# Side-chain swaps in a nanobody against an Apple domain protein

The target is an Apple domain-containing protein from Leotiomycetes.

Target sequence: MLFNAPKLALLALISSVSAQAGLNCSVKGYDTGKHPAYYVNSTITTPAACKAYCAASVASKCSSFAVGGGCLLYNVTVNGNVNPMNTSTFTFYDEACTV

Starting nanobody, numbered sequentially along the chain: AVQLQASGGGFVQPGGSLRLSCAASGFTFSYFNMGWFRQAPGKEREFVSAISYDGDTTYYADSVKGRFTISRDNSKNTVYLQMNSLRAEDTATYYCARLFGGIGGALNVRALVDVWGQGTQVTVSS

Structure prediction before any mutation:
Amino acid sequence: MLFNAPKLALLALISSVSAQAGLNCSVKGYDTGKHPAYYVNSTITTPAACKAYCAASVASKCSSFAVGGGCLLYNVTVNGNVNPMNTSTFTFYDEACTV
Amino acid sequence: AVQLQASGGGFVQPGGSLRLSCAASGFTFSYFNMGWFRQAPGKEREFVSAISYDGDTTYYADSVKGRFTISRDNSKNTVYLQMNSLRAEDTATYYCARLFGGIGGALNVRALVDVWGQGTQVTVSS
């Protein structure tokens, strides 16, 4: 039986870190300007269409995208690249997010 | 209301220097990337420089690299453009802008502008 307080505490910490670091979806905000979008398309305004462009972008690995008055593709994940602000018209998604 | 008030333009001889300032109000300045754009008569408005929300990362158009320096002071809600070695080709109205995101290799840089400031005129002439 692997019932040890250290292992349970480690699982709780790993669970908390994994949730914060793994997948961020529907984050309203602005990017930090430290990893600019490598692709911008102002004609794509839905999350599903923007995700499809992210998924198809194999030459430049798309790790996250933002959608609002356009579609922005990033080669970094949302975590650490977004200043959250609920009044933003742009919403950020990690590539793997369901939209 | 969101306001961006650019100042510091003027008349200067070739080789001279000017420092533009853009005072921001009505929003949390330290959350936003900022930029400078310019427009000469009969030309499209073009990108000059951009700076990340915290000031640590900067971008420049090739035509101004090594001559212009963007900076910001988040305690004063102000972004600056130091313009050195000015040329006749730098004559334009200069606009500061609040950006949705950083400007780097993206093709449609004007699509990233969230708010335009009022312009300040820079005239470089002998």

All structures and binding changes here come from computation, not from laboratory measurement.

## 1. G101K

Does G101K, in the binder's CDR3 loop, compromise recognition of the target?

Result: Yes, predicted recognition is severely compromised. In the starting design, which serves as the reference, G101 just grazes target D31. With lysine, the binder cannot be placed reliably, perhaps because a long side chain has no room here.

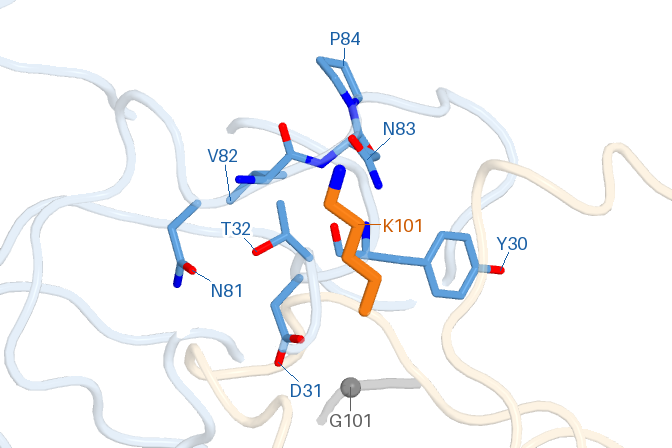
G101K overlaid on the reference pose near target Y30, D31 and N83, with the old residue gray, the new one orange and target residues blue. The close-ups each come from a single predicted structure, whose polar contacts are dashed; only those that persist from model to model count as bonds in the text.

## 2. G102R

Is the CDR3 variant G102R a stronger binder?

Result: No, it is predicted to be far weaker. The backbone of G102 hydrogen-bonds to target D31, whereas the arginine design has no dependable pose. Even with an acidic partner nearby, arginine's length or charge seems unsuitable.

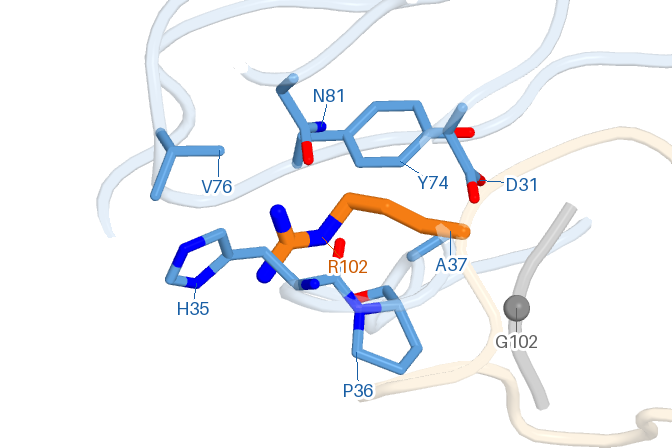
G102R overlaid on the reference pose near target D31, P36 and A37.

## 3. N33Y

Does N33Y, in CDR1, make a better or a worse binder?

Result: A much worse one, by prediction. N33 hydrogen-bonds to target D31 and to the backbone of D31 and G33. Tyrosine leaves the binding geometry uncertain, and its ring is probably too large so close to the target's main chain.

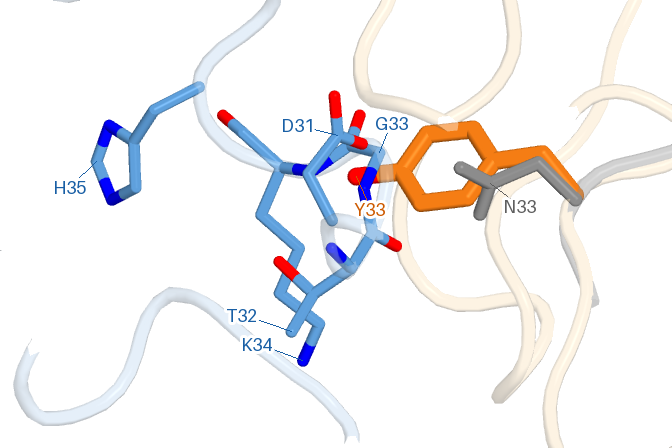
N33Y overlaid on the reference pose near target D31, T32 and G33.

## 4. S52Y

Which binds more strongly, S52Y or the reference?

Result: The reference, by a wide computed margin. S52, in CDR2, rests against target G33, and the tyrosine design finds no convincing pose. Glycine allows a close approach, which an aromatic ring would plausibly obstruct.

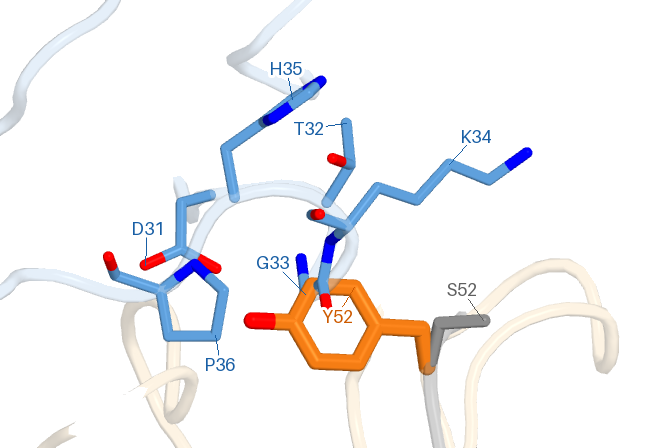
S52Y overlaid on the reference pose near target G33, K34 and P36.

## 5. Y31F

Does Y31F, in CDR1, raise binding?

Result: It doesn't; predicted binding is flat, and Y31 stays. Either ring lies against target N83 and M85, with a backbone hydrogen bond to N83. The tyrosine hydroxyl appears dispensable.

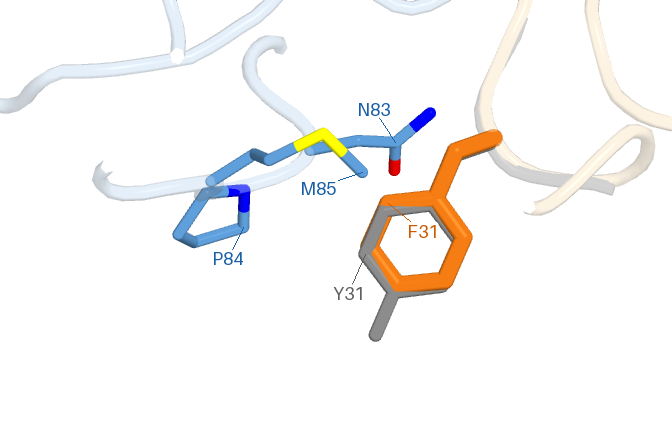
Y31F beside target N83, P84 and M85.

## 6. L99F

Does L99F, in CDR3, compromise recognition?

Result: Yes, modelled recognition suffers. L99 only brushes target Y30, and phenylalanine makes no lasting contact. Binder I103 gains contact with target G33, but binder Y31 loses its hold on target N83, and binder N33 its bond to G33. The ring may disturb how the loops sit together.

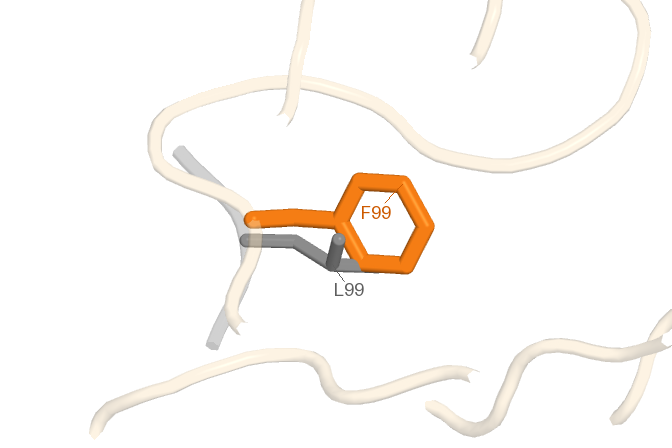
L99F, with no target residue near enough to show.

## 7. N33S

Is the CDR1 variant N33S a stronger binder?

Result: Yes, it is predicted to be stronger, and it becomes the reference. Serine gives up asparagine's bonds to target D31 and hydrogen-bonds to the backbone of T32 and G33. Binder S52 now meets target K34, and binder F100 forms a main-chain hydrogen bond with D31. Given the failure of tyrosine here, a smaller side chain may let the surfaces settle closer.

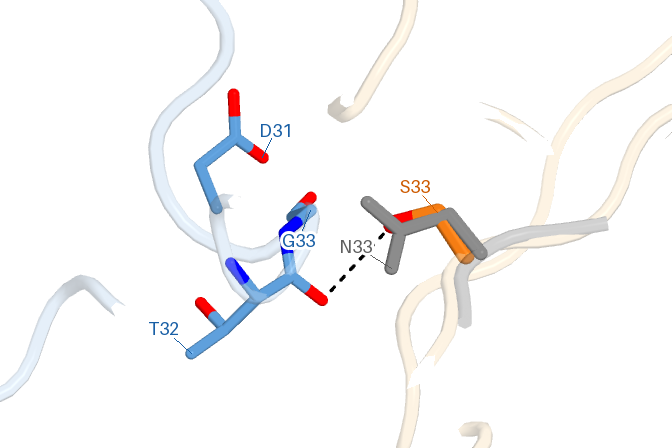
N33S beside target D31, T32 and G33.

## 8. A106K

Does A106K, in CDR3, turn this into a better or a worse binder?

Result: Neither; predicted binding stays comparable, so A106 remains. Alanine skims target A37 through V40, while lysine finds no steady partner. Binder S33 also loses its bonds to the target backbone, which suggests they are not essential.

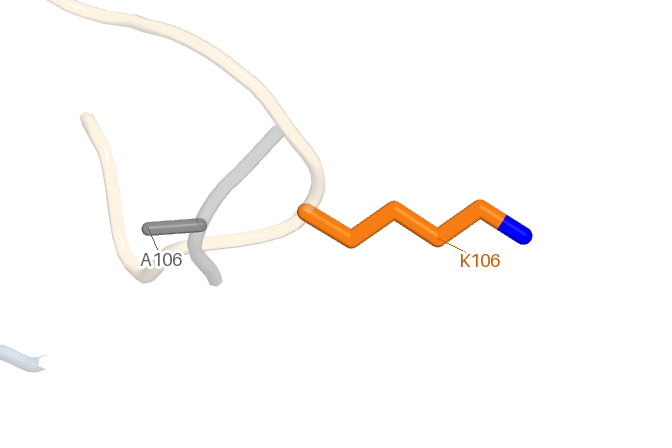
A106K with the earlier binder overlaid on the new pose and no target residue in range.

## 9. R98Y

Which holds the target more strongly, R98Y or the reference?

Result: The reference is expected to bind far more strongly. R98, at the base of CDR3, lightly touches target Y30; tyrosine makes no stable contact, and the binder shifts. New contacts form with target N83, G33 and P36, but binder S33 loses its bond to G33, F100 its bond to D31, and S52 its contact with K34. Arginine may help support the loop's shape.

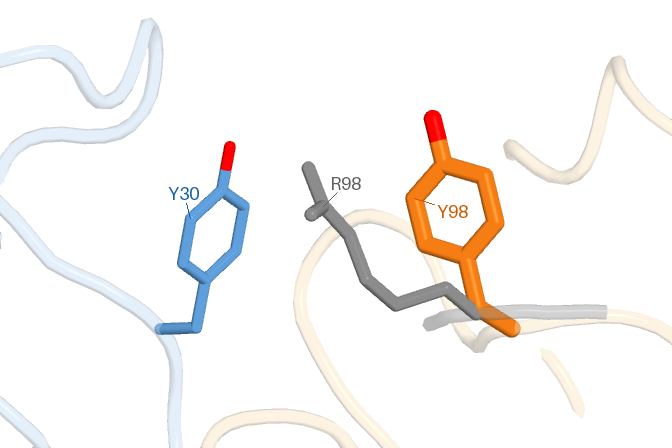
R98Y near target Y30.

## 10. G102I

Does G102I, in CDR3, raise binding?

Result: It does in the prediction, and N33S/G102I becomes the reference. Isoleucine keeps the backbone bond to target D31, nestles against G33 and P36, and adds a main-chain hydrogen bond with A37. Binder Y59 gains a bond and packing at target G33, and binder I103 reaches A37. In exchange, binder S33 loses its bonds to the target backbone, and binder T57 leaves target K34. Since arginine fails here, the gain probably reflects a compact, nonpolar side chain that suits the proline ring.

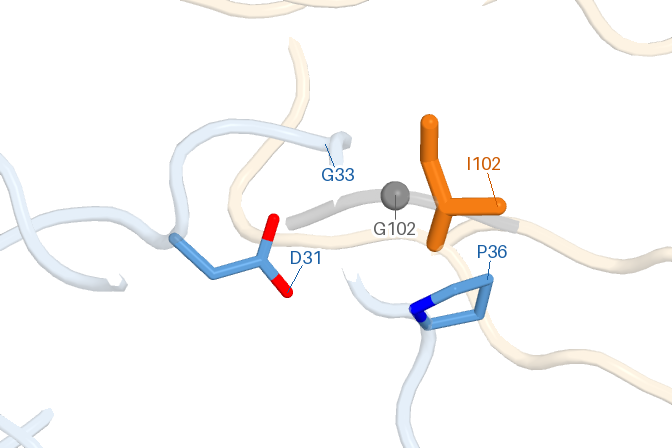
G102I beside target D31, G33 and P36.

## 11. L99W

Does L99W, in CDR3, compromise recognition?

Result: Yes, computed recognition declines. Like leucine, tryptophan hardly reaches target Y30. The losses lie elsewhere: binder Y59 and L112 stop packing against target G33 and F90 respectively, and binder F100 loses its bond with target D31. As with phenylalanine, the harm looks indirect.

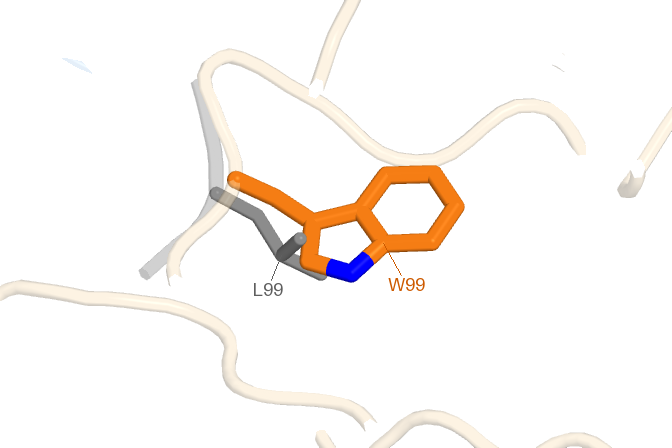
L99W, with no target residue close enough to draw.

## 12. Y31H

Is the CDR1 variant Y31H a stronger binder?

Result: No, it is predicted to bind about as well, and the swap is not kept. Histidine retains the backbone bond and packing at target N83 but loses M85, a contact that seems to matter little.

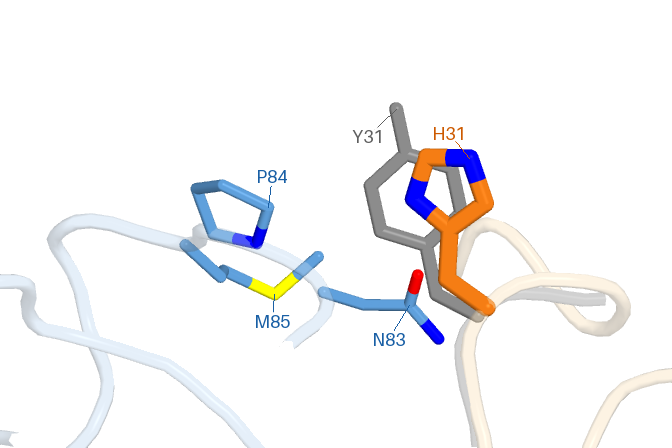
Y31H beside target N83, P84 and M85.

## 13. L99M

Is the binder better or worse with L99M, in CDR3?

Result: Worse, as modelled. Both side chains only graze target Y30, but with methionine, binder I102 loses its backbone bond to target D31. A flexible chain and both aromatic rings all fall short, so leucine's branched shape may help organize CDR3.

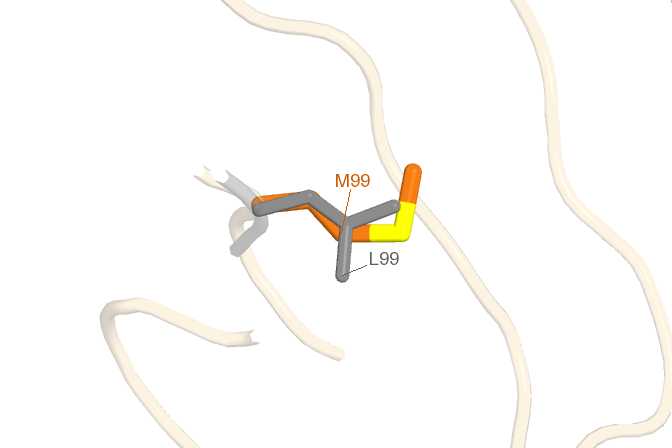
L99M, with no target residue in range.

## 14. Y31Q

Which binds more strongly, the CDR1 variant Y31Q or the reference?

Result: Neither; their predicted binding is equivalent, and the reference stands. Glutamine reproduces tyrosine's packing against target N83 and M85 and its backbone bond to N83. That bond needs no particular side chain, which may explain this position's tolerance.

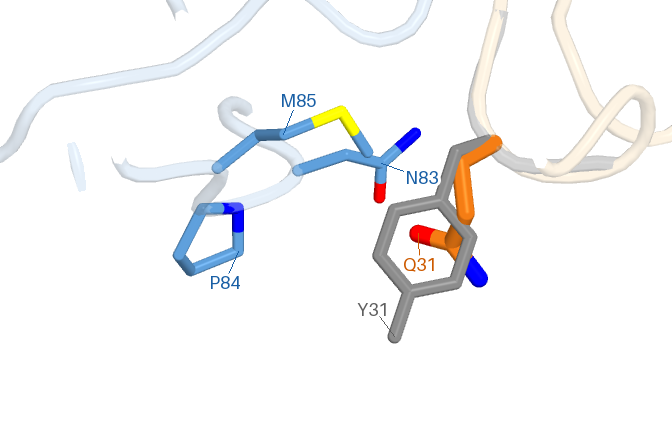
Y31Q beside target N83, P84 and M85.

## 15. Y53R

Does Y53R, in CDR2, raise binding?

Result: It doesn't; it sharply lowers predicted binding. Y53 shares a main-chain hydrogen bond with target T32 and lies against T32 and K34. Arginine keeps the T32 contacts and adds a bond to target N83, but loses K34. An aromatic ring can cradle a lysine's hydrocarbon stem, whereas another positive charge probably repels it.

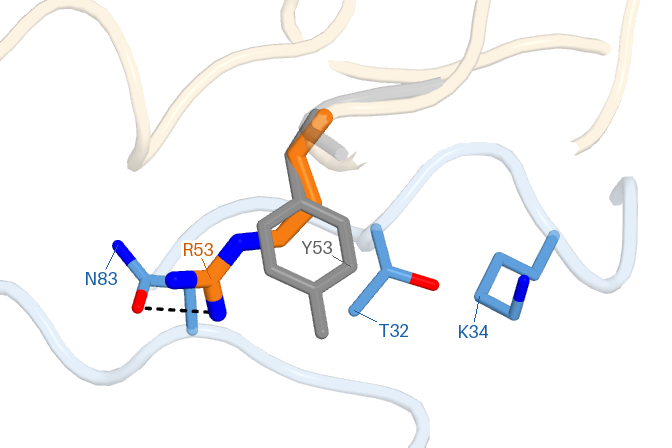
Y53R beside target T32, K34 and N83.

## 16. F32L

Does F32L, in CDR1, compromise recognition?

Result: No, modelled recognition is essentially unaffected, and F32 stays. Leucine covers target Y30 and M85 as phenylalanine does, although binder S52 slips off target K34. Nonpolar bulk appears sufficient without a ring.

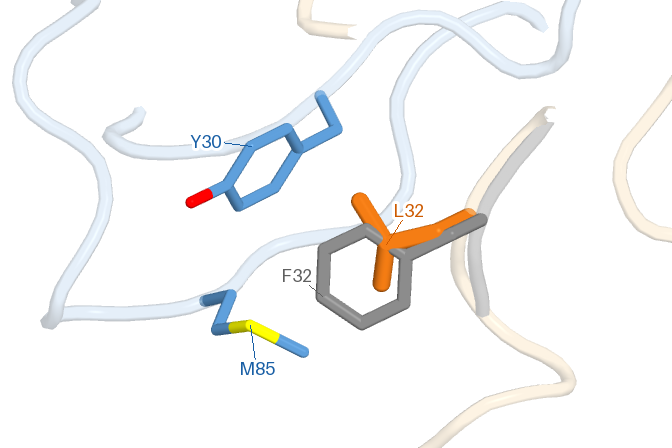
F32L beside target Y30 and M85.

## 17. Y59F

Does Y59F, in CDR2, make a better or a worse binder?

Result: Neither; computed binding is comparable, so Y59 is retained. Phenylalanine loses tyrosine's hydrogen bond and packing at target G33 but still sits against P36. The ring on proline is probably the more useful contact.

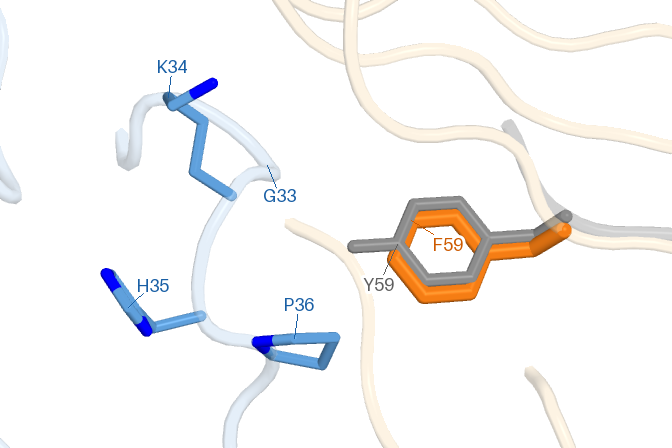
Y59F beside target G33, K34, H35 and P36.

## What does this target want from a binder?

The best design is N33S/G102I, predicted to bind far better than the starting nanobody.

Final sequence: AVQLQASGGGFVQPGGSLRLSCAASGFTFSYFSMGWFRQAPGKEREFVSAISYDGDTTYYADSVKGRFTISRDNSKNTVYLQMNSLRAEDTATYYCARLFGIIGGALNVRALVDVWGQGTQVTVSS

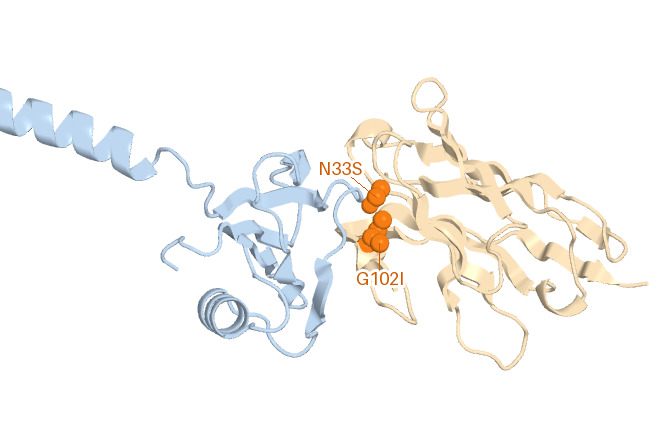
The whole final complex, with the target pale blue, the binder pale orange and the N33S/G102I side chains as orange spheres.

The predictions favor a binder that closely follows the target from Y30 to A37, with main-chain hydrogen bonds from binder Y53 to T32, F100 to D31, and I102 and G104 to A37. Target K34 lies against binder Y53 and forms salt bridges with the acidic D54 and D56. Nonpolar packing surrounds these bonds: binder F100 and L112 meet target F90, and binder I103 meets target V40 and L72.

On the binder, they favor small residues at 33, 52 and 101, a compact hydrophobic one at 102, and tyrosine at 53. Position 31 is permissive, 32 accepts leucine, and 59 can do without its hydroxyl. They disfavor aromatic rings at 33 and 52, long positive side chains at 53, 101 and 102, and the replacements tried at R98 and L99, which scarcely touch the target but may hold CDR3 in shape.